Nanobody design against creatinine amidohydrolase

The surface covered by the binder is a patch of helices and adjoining loops, where charged side chains lie among aromatic and aliphatic ones. It belongs to creatinine amidohydrolase from Eubacteriales, and the sequence used may be just one domain of that protein.

Target sequence: MSFYFGEKTWEEIDEYRKKNALVILPVGTTEEHGSHLPVETDAIIATEFGRVLGEVCEEKGIPALVMRTIYYGFSMGIVRKWPGCPNVEPDTFTDYIYNIVKSTVEMGFKKIVLLDCHGNHDCLLRTVMRKIADEYNIFIMVLNPFALAGKKYNEIKKDPAGDIHGGEYETSCVLHVRPELVKTDKYTNVDAIRCNSKLRGPVSTWGLQETKTGLFGDPTYSEAETGKAIFDALREEGYSYLEAFYQHQEQSE

The binder is a nanobody of 125 residues, with this starting sequence: QVQLVESGGGSVQAGGSLRLSCAASGRNYDNFNLAWFRQAPGKERENVAVISRKDGSTYYAESVKGRFTISRDNAKNTVYLQMNSLKPEDTAVYYCAAIILTFWPSVDVTSAVYWGQGTQVTVSS

Predicted complex (target, then binder):
């Protein structure tokens, strides 16, 4: 694979550095996604997101390297009551990602892209982004696939209620990438999205909500074609962000 | 924000010596390695020397090896370039730079995050 960081020799890595290449780090986790999805669902999505971005950058002539996906991260206690969720505490996770990004910057890469494929990581990855930007005066980009494909997904989704966890979006993505891992006979809609809080403002809602099955969504709407369309949108919209990021000149004083 | 201020430039006869200084200040200046670059008229800016912030290890361009010495005074946050046996070819504006790089032989202008304003060195025959 010509765009994977870990498949390059150190001399090849240095050639990409001289071209001011993007470095893309896909970040997932391992956590329950109901009875029908594998516990590596976030990492599967992160890996394919990284692959389609590496592919489009190669096709368009933008130098980019895709790192190995981060498979273990932070999960809140509500999902950890099911087995299959090895957990890294938030401070340890943040420091781990920080050290990877810092050492990547220190070897000379100045354009780092984090693919945020797990909702609980958002504030943690943005903390890494801000620390490195402050320390080195460089740019870090964080891309969230749900937000990035959100317009396309809202146009094609079948579930009118929407989903948060283990529903149509994620199940469709895995049906596209690894259909053999989806247990379609285990689909359930018992925990279709319910809002049972009247709280307003920025409140962490996962600890305030209940789920019987570990889901916040309805996977019965899921289709492989929806997953393909999501990744096509991630490729197109993601490339638009990466192209602009690559062309940006840090010393525009 | 890192600020780099060079001093010590001037005119000398071939065979002479000069010592350049670069005072580093500002927030997070110690996250960077420091380097000297130079730019002769009509030429591309090129690395002259690098010094590590962590262990003081050094790297020199072939054109200056044995004649130039980069050193650091951590107490003063200052980096020096001692230039001996100067040649007319050393005539250039010399720039201090804060760089990010671990493999010194590949150092180039893309390694730099901050630049000083430069100091002129003129070596007459």
């Amino acid at each position: 694979m010509s765009f994977y960081f870990g498949e390059k020799t150190w001399e090849e890595i240095d050639e990409y550095r001289k071209k001011n290449a993007l470095v893309i780090l896909p970040v997932g986790t391992t956590e329950e996604h109901g009875s029908h999805l594998p516990v590596e669902t976030d990492a599967i999505i992160a890996t394919e997101f990284g692959r389609v971005l590496g592919e489009v950058c190669e096709e368009k002539g933008i130098p980019a390297l895709v790192m190995r996906t981060i498979y273990y991260g932070f999960s809140m206690g509500i999902v950890r009551k099911w087995p299959g969720c090895p957990n890294v505490e938030p401070d340890t996770f943040t420091d781990y990602i920080y050290n990877i990004v810092k050492s990547t910057v220190e070897m000379g890469f100045k354009k780092i892209v984090l693919l945020d494929c797990h909702g609980n990581h958002d504030c943690l990855l943005r903390t890494v982004m801000r620390k490195i930007a402050d320390e080195y005066n460089i740019f870090i980009m964080v891309l969230n696939p749900f937000a990035l494909a959100g317009k396309k997904y809202n146009e094609i989704k079948k579930d009118p209620a929407g989903d948060i966890h283990g529903g149509e979006y994620e199940t469709s993505c895995v049906l596209h990438v690894r259909p053999e891992l989806v247990k379609t006979d285990k689909y359930t809609n018992v925990d279709a999205i319910r809002c049972n809080s009247k709280l307003r403002g920025p409140v962490s809602t996962w600890g305030l909500q209940e789920t019987k099955t570990g889901l916040f969504g309805d996977p019965t709407y899921s289709e492989a074609e929806t997953g393909k369309a999501i990744f096509d949108a991630l490729r197109e919209e993601g490339y638009s962000y990466l192209e602009a990021f690559y062309q940006h000149q840090e010393q525009s004083e | 924000q890192v600020q780099l201020v060079e001093s010590g430039g001037g005119s000398v006869q071939a065979g002479g010596s000069l010592r350049l200084s670069c005072a580093a200040s500002g927030r997070n200046y110690d996250n960077f390695n420091l380097a000297w670059f130079r730019q002769a008229p009509g030429k591309e800016r090129e690395n002259v020397a690098v010094i590590s912030r962590k262990d003081g290890s050094t790297y020199y361009a072939e054109s200056v090896k044995g004649r130039f010495t980069i050193s650091r005074d951590n107490a003063k946050n200052t980096v020096y370039l001692q230039m001996n046996s100067l040649k007319p070819e050393d005539t250039a504006v010399y720039y201090c730079a804060a760089i990010i790089l671990t493999f010194w032989p590949s150092v180039d202008v893309t390694s730099a995050v901050y630049w000083g304003q430069g100091t002129q060195v003129t070596v007459s025959s």

Numbering runs sequentially along each chain and follows no antibody scheme. All structures here are computed models, and all binding outcomes are predictions drawn from them, not measurements.

At the start, the binder's CDR1 loop lies against target D134, E135 and Y136. Its CDR3 loop reaches target W10, D14 and R17, the stretch from V105 to K110, and Y136 and N137. Each design makes a pair of changes to the best binder so far, the incumbent, and is compared with it.

1. With I100L and V113M, both in CDR3, the modelled interface improves. Binder I100 rests against target V105 and Y136, while leucine keeps only Y136. V113 merely grazes the target, but the longer, flexible methionine settles against target K110 and I138. Binder T110 also gains contact with target K18, and binder S111 a hydrogen bond to target R17. Methionine's reach is a plausible cause, though neither change is tested alone. This design becomes the incumbent.

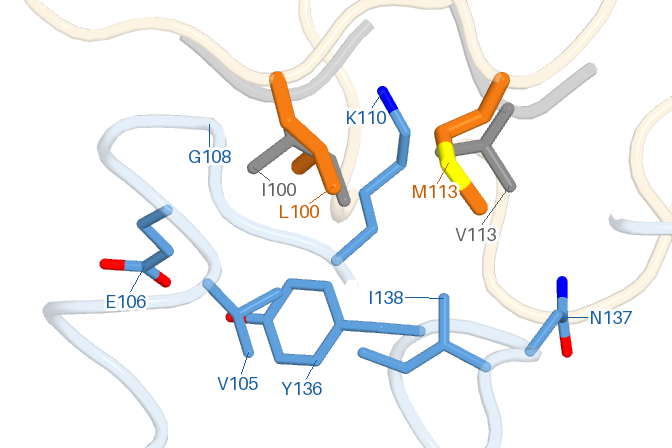
I100L and V113M near target V105, K110, Y136 and I138, with old side chains gray, new ones orange and target residues blue. The close-ups each come from a single predicted structure, whose polar contacts are dashed; only those that persist from model to model count as bonds in the text.

2. D108Q and T110E in CDR3 give a higher predicted affinity. Binder D108 has a salt bridge with target R17, whereas glutamine only brushes R17 and K18. Glutamate at 110 keeps the backbone hydrogen bond to target K110 but loses threonine's contacts with R17 and K18, and the bond from binder S111 to R17 also goes. These losses do not explain the gain, although a negative charge may suit this basic neighbourhood. Both changes are carried forward.

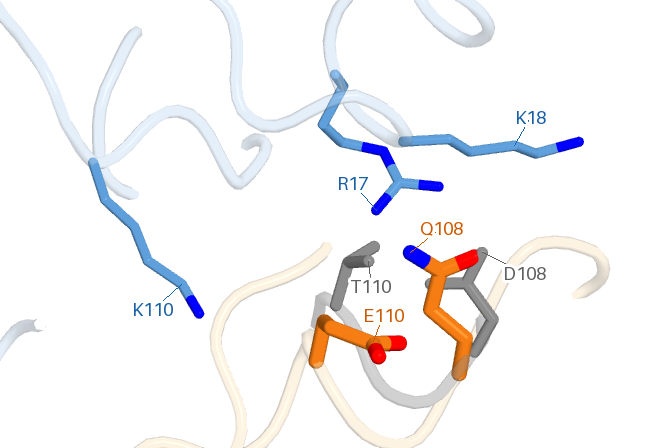
D108Q and T110E beside target R17, K18 and K110.

3. The design with F103T and S111T in CDR3 is expected to be a much weaker binder. In the incumbent, F103 lies against target W10, and S111 is at the fringe of target R17. The variant has no reliable placement, so its contacts are unknown. Small, polar threonine is probably a poor substitute for a ring against tryptophan.

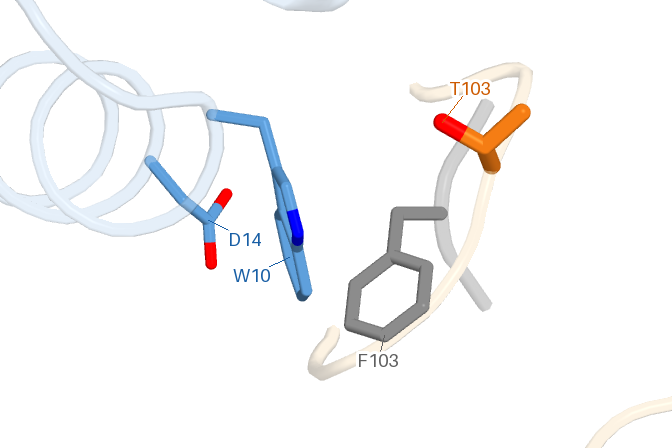
F103T beside target W10 and D14.

4. Under L101E and Y114R, both in CDR3, the modelled interface deteriorates sharply. Binder L101 leans on target R17 and forms a backbone-to-backbone hydrogen bond with target E106, while binder Y114 hydrogen-bonds to target N137. No dependable binding arrangement emerges for the variant. Glutamate might seem a natural partner for arginine, but this position may need leucine's nonpolar bulk.

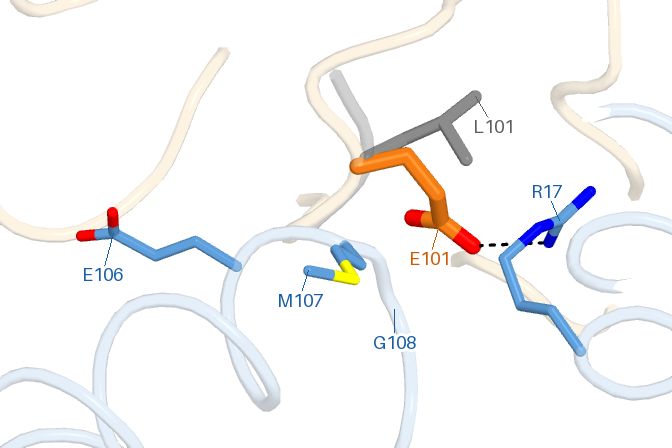
L101E among target R17, E106, M107 and G108.

5. Predicted affinity is far lower with F103W and S106D in CDR3, and the binder's position becomes uncertain. The incumbent's F103 meets target W10, and its S106 hydrogen-bonds to target D14 and, through the backbone, to R17. Aspartate would put a negative charge next to D14, a likely repulsion. Tryptophan stays aromatic but may be too large.

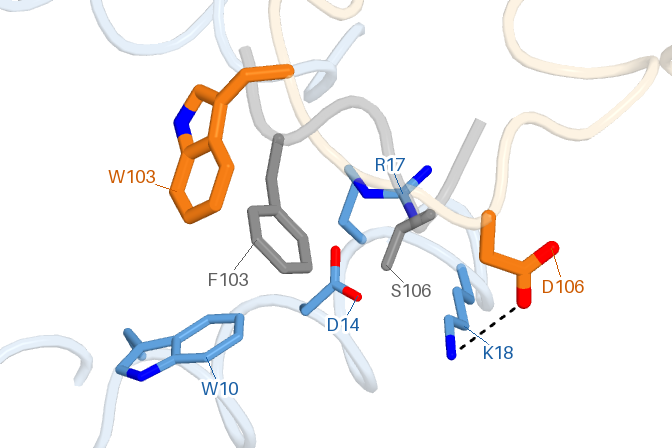
F103W and S106D near target W10, D14, R17 and K18.

6. L100M and L101E change neighbouring CDR3 residues, and the modelled interaction gets much weaker. The incumbent's leucines cover target Y136 and R17 respectively, with L101 also bonded to the backbone of target E106. The variant cannot be placed with confidence. Since L101E also appears in design 4, suspicion falls on the glutamate, though methionine is not cleared.

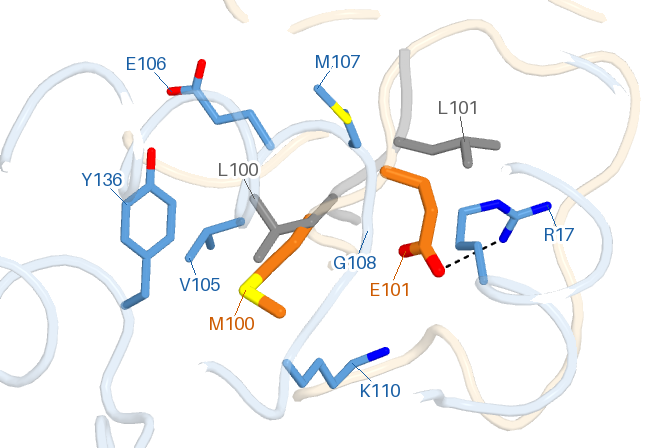
L100M and L101E near target R17, E106 and Y136.

7. Combining N31H in CDR1 with E110D in CDR3 makes the modelled interface deteriorate markedly. Histidine lies against target E135 and Y136 but lacks asparagine's hydrogen bond to the E135 backbone. Aspartate keeps the backbone bond to target K110. Elsewhere, binder L101 loses its backbone bond with target E106. The lost bonds plausibly explain the drop, since such bonds need precise geometry.

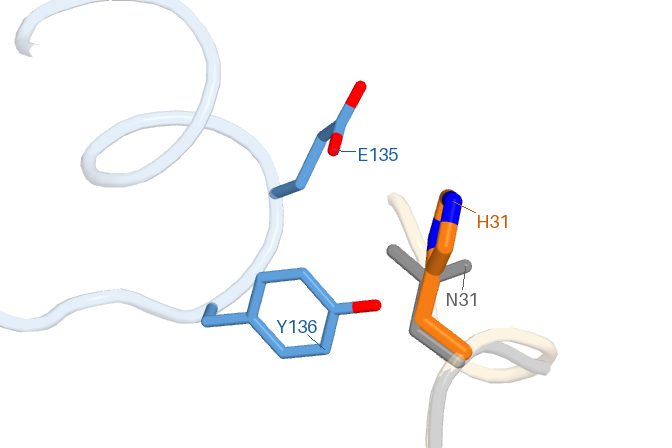
N31H beside target E135 and Y136.

8. F103Y and E110H in CDR3 yield what is expected to be a far weaker binder, with no trustworthy pose. Tyrosine adds a hydroxyl to the ring that meets target W10. Histidine replaces the glutamate whose backbone bonds to target K110, removing a negative charge near basic target residues. Either change could be responsible.

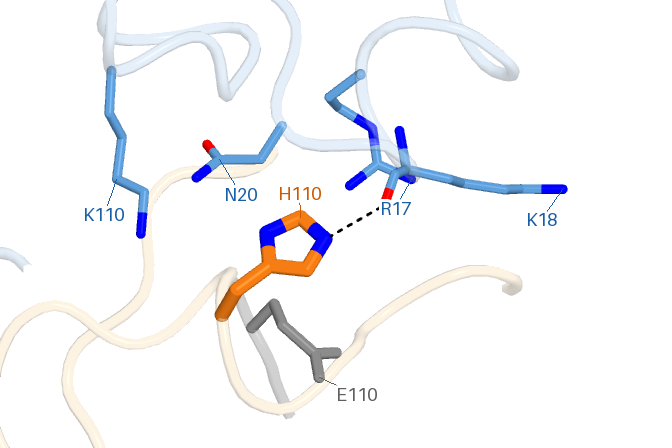
E110H near target R17, K18, N20 and K110.

9. With N31T in CDR1 and L100V in CDR3, predicted affinity falls steeply. Both original residues touch target Y136, and binder N31 also bonds to the backbone of target E135. The variant's contacts cannot be read reliably. Threonine and valine both branch close to the backbone and may fall short of those partners.

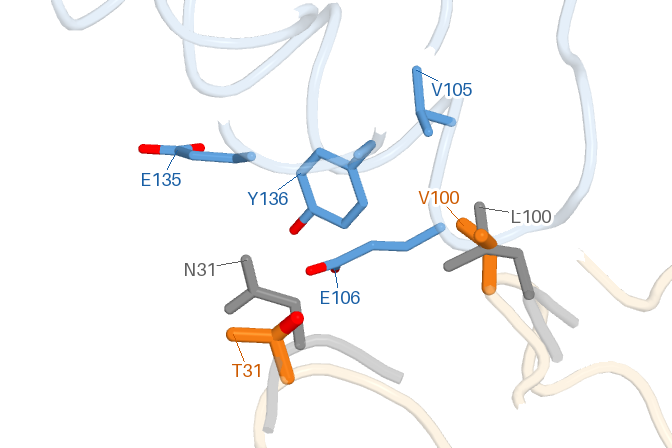
N31T and L100V near target V105, E135 and Y136, with the variant laid onto the incumbent's pose.

10. The modelled interaction gets far weaker with Q108Y and Y114A in CDR3, leaving no well-defined complex. Binder Q108 only skims target R17 and K18, where a bulky ring might crowd the loop. Alanine cannot make the hydrogen bond from binder Y114 to target N137. Design 4 also replaces Y114, which hints that the tyrosine matters here.

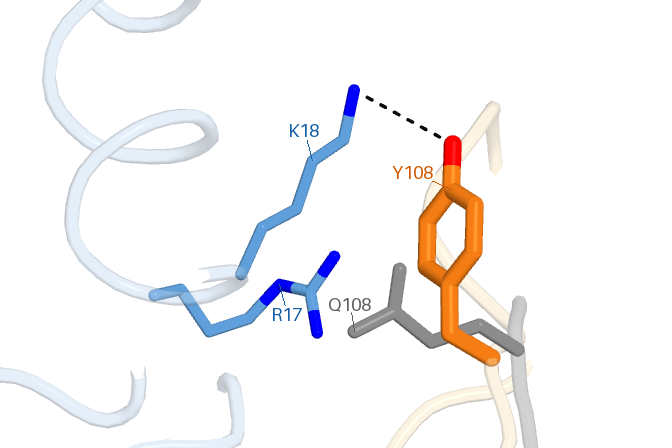
Q108Y beside target R17 and K18.

11. L100Y and F103M in CDR3 make the predicted affinity much lower. They replace the binder's contacts with target Y136 and W10, and the model finds no convincing fit. Tyrosine may be too big for leucine's space, while methionine is nonpolar but has no flat face to offer W10.

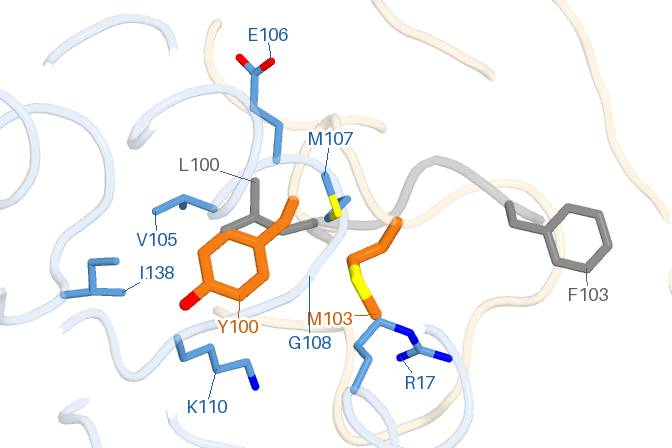
L100Y and F103M with target R17, V105, M107 and I138, the variant laid onto the incumbent's pose.

12. When F103I is paired with S106G in CDR3, the modelled interface deteriorates severely and the pose is unresolved. Isoleucine removes the ring from target W10. Glycine has no hydroxyl to offer target D14, and its flexibility may loosen the backbone that bonds to target R17. The two effects cannot be separated.

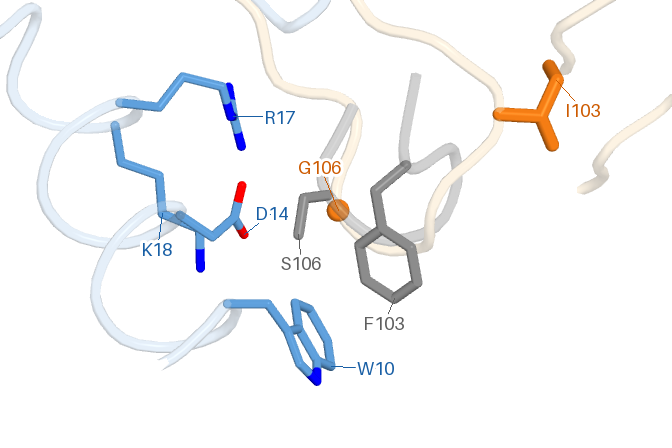
F103I and S106G near target W10, D14, R17 and K18.

13. A much weaker binder is expected from L100S and M113Y in CDR3. In the incumbent, L100 rests on target Y136 and M113 on target K110, but the variant has no credible placement. Serine gives up nonpolar surface, and a rigid tyrosine may not follow the lysine side chain as methionine can.

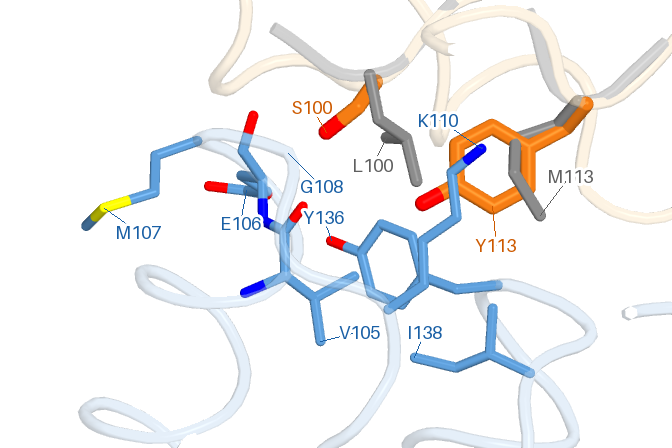
L100S and M113Y near target V105, K110, Y136 and I138, with the variant laid onto the incumbent's pose.

14. With L101A and T102A in CDR3, the modelled interaction gets much weaker. Binder L101's contact with target R17 and its backbone bond to target E106 disappear, as does T102's snug fit against target M107. The alanines only graze the target around E106 and M107, and a new contact between binder L100 and target V105 does not compensate. Alanine keeps the backbone atoms needed for the bond, so the larger side chains probably help position them.

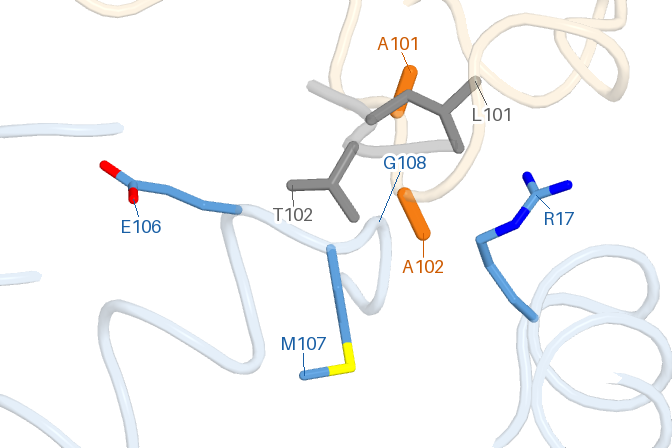
L101A and T102A beside target R17, E106, M107 and G108.

15. For N28H in CDR1 and R53W in CDR2, the modelled interface improves. Histidine stays against target E135 but loses asparagine's hydrogen bond to the backbone of target D134. Position 53 has no consistent target contact before or after. Elsewhere, binder L100 gains target I138, binder M113 gains target N137 and I138, and binder K54 loses a salt bridge with target E106. The changed residues' own contacts do not explain the result, which may reflect closer seating of CDR3. This design becomes the incumbent.

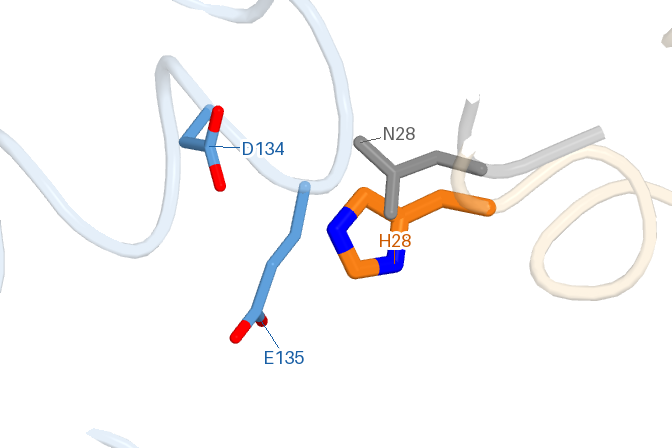
N28H beside target D134 and E135.

16. R27G in CDR1 and S111A in CDR3 leave the predicted affinity far lower, with no secure placement. Binder R27 forms a salt bridge with target D134, which glycine cannot make, whereas binder S111 has only glancing contact with target R17 and K110. Losing the arginine is the likelier cause, though it is not isolated.

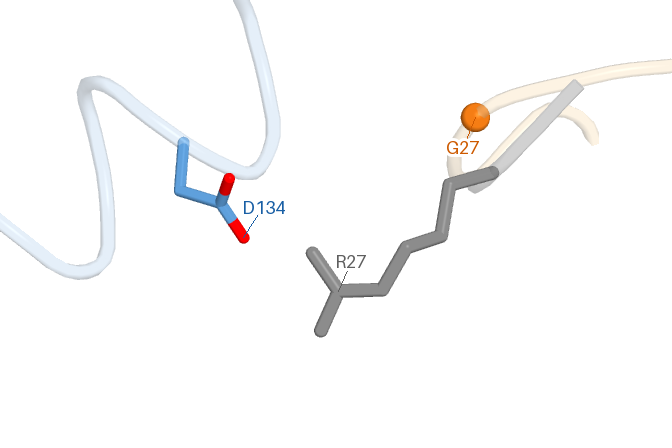
R27G beside target D134.

The best design overall is design 15, which carries N28H, R53W, I100L, D108Q, T110E and V113M. Its interface is modelled with confidence, and it is expected to be a much stronger binder than the starting nanobody.

Final sequence: QVQLVESGGGSVQAGGSLRLSCAASGRHYDNFNLAWFRQAPGKERENVAVISWKDGSTYYAESVKGRFTISRDNAKNTVYLQMNSLKPEDTAVYYCAAILLTFWPSVQVESAMYWGQGTQVTVSS

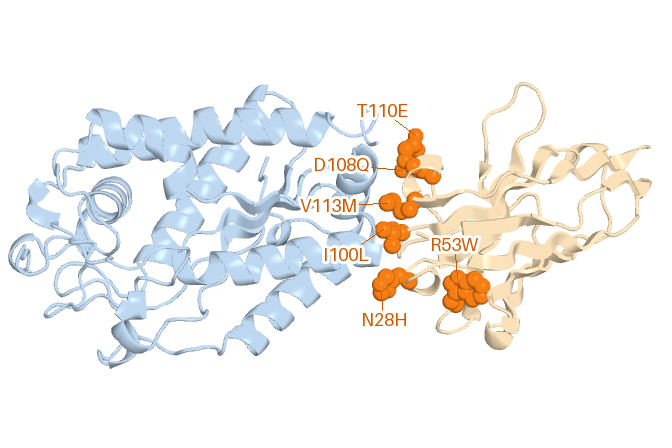
The final complex, with the target pale blue, the binder pale orange and the side chains that differ from the start as orange spheres.

Because changes come in pairs, the preference at any one position is an inference. In CDR1, the predictions favor arginine at binder 27 for target D134, and asparagine at 31 for the backbone of target E135. Binder H28 lies against E135, and F32 against target Y136.

In CDR3, the predictions favor fitted, mostly nonpolar side chains: leucine at 100 for target Y136 and I138, leucine at 101 for target R17, threonine at 102 for target M107, phenylalanine at 103 for target W10, and flexible methionine at 113 for target K110, N137 and I138. Serine at 106 supplies a small, neutral partner for target D14, and glutamine at 108 ends up against target K18. The backbone bonds from binder 101, 106 and 110 to target E106, R17 and K110, respectively, appear worth preserving, with glutamate the favored residue at 110.

The models argue against an acid at binder 101 or 106, against trimming 27, 101 or 102, and against replacing N31 or Y114. Every design that replaces F103 or L100 also has a much lower predicted affinity, even when the substitute is chemically similar, which suggests that this surface selects for shape as well as chemical class.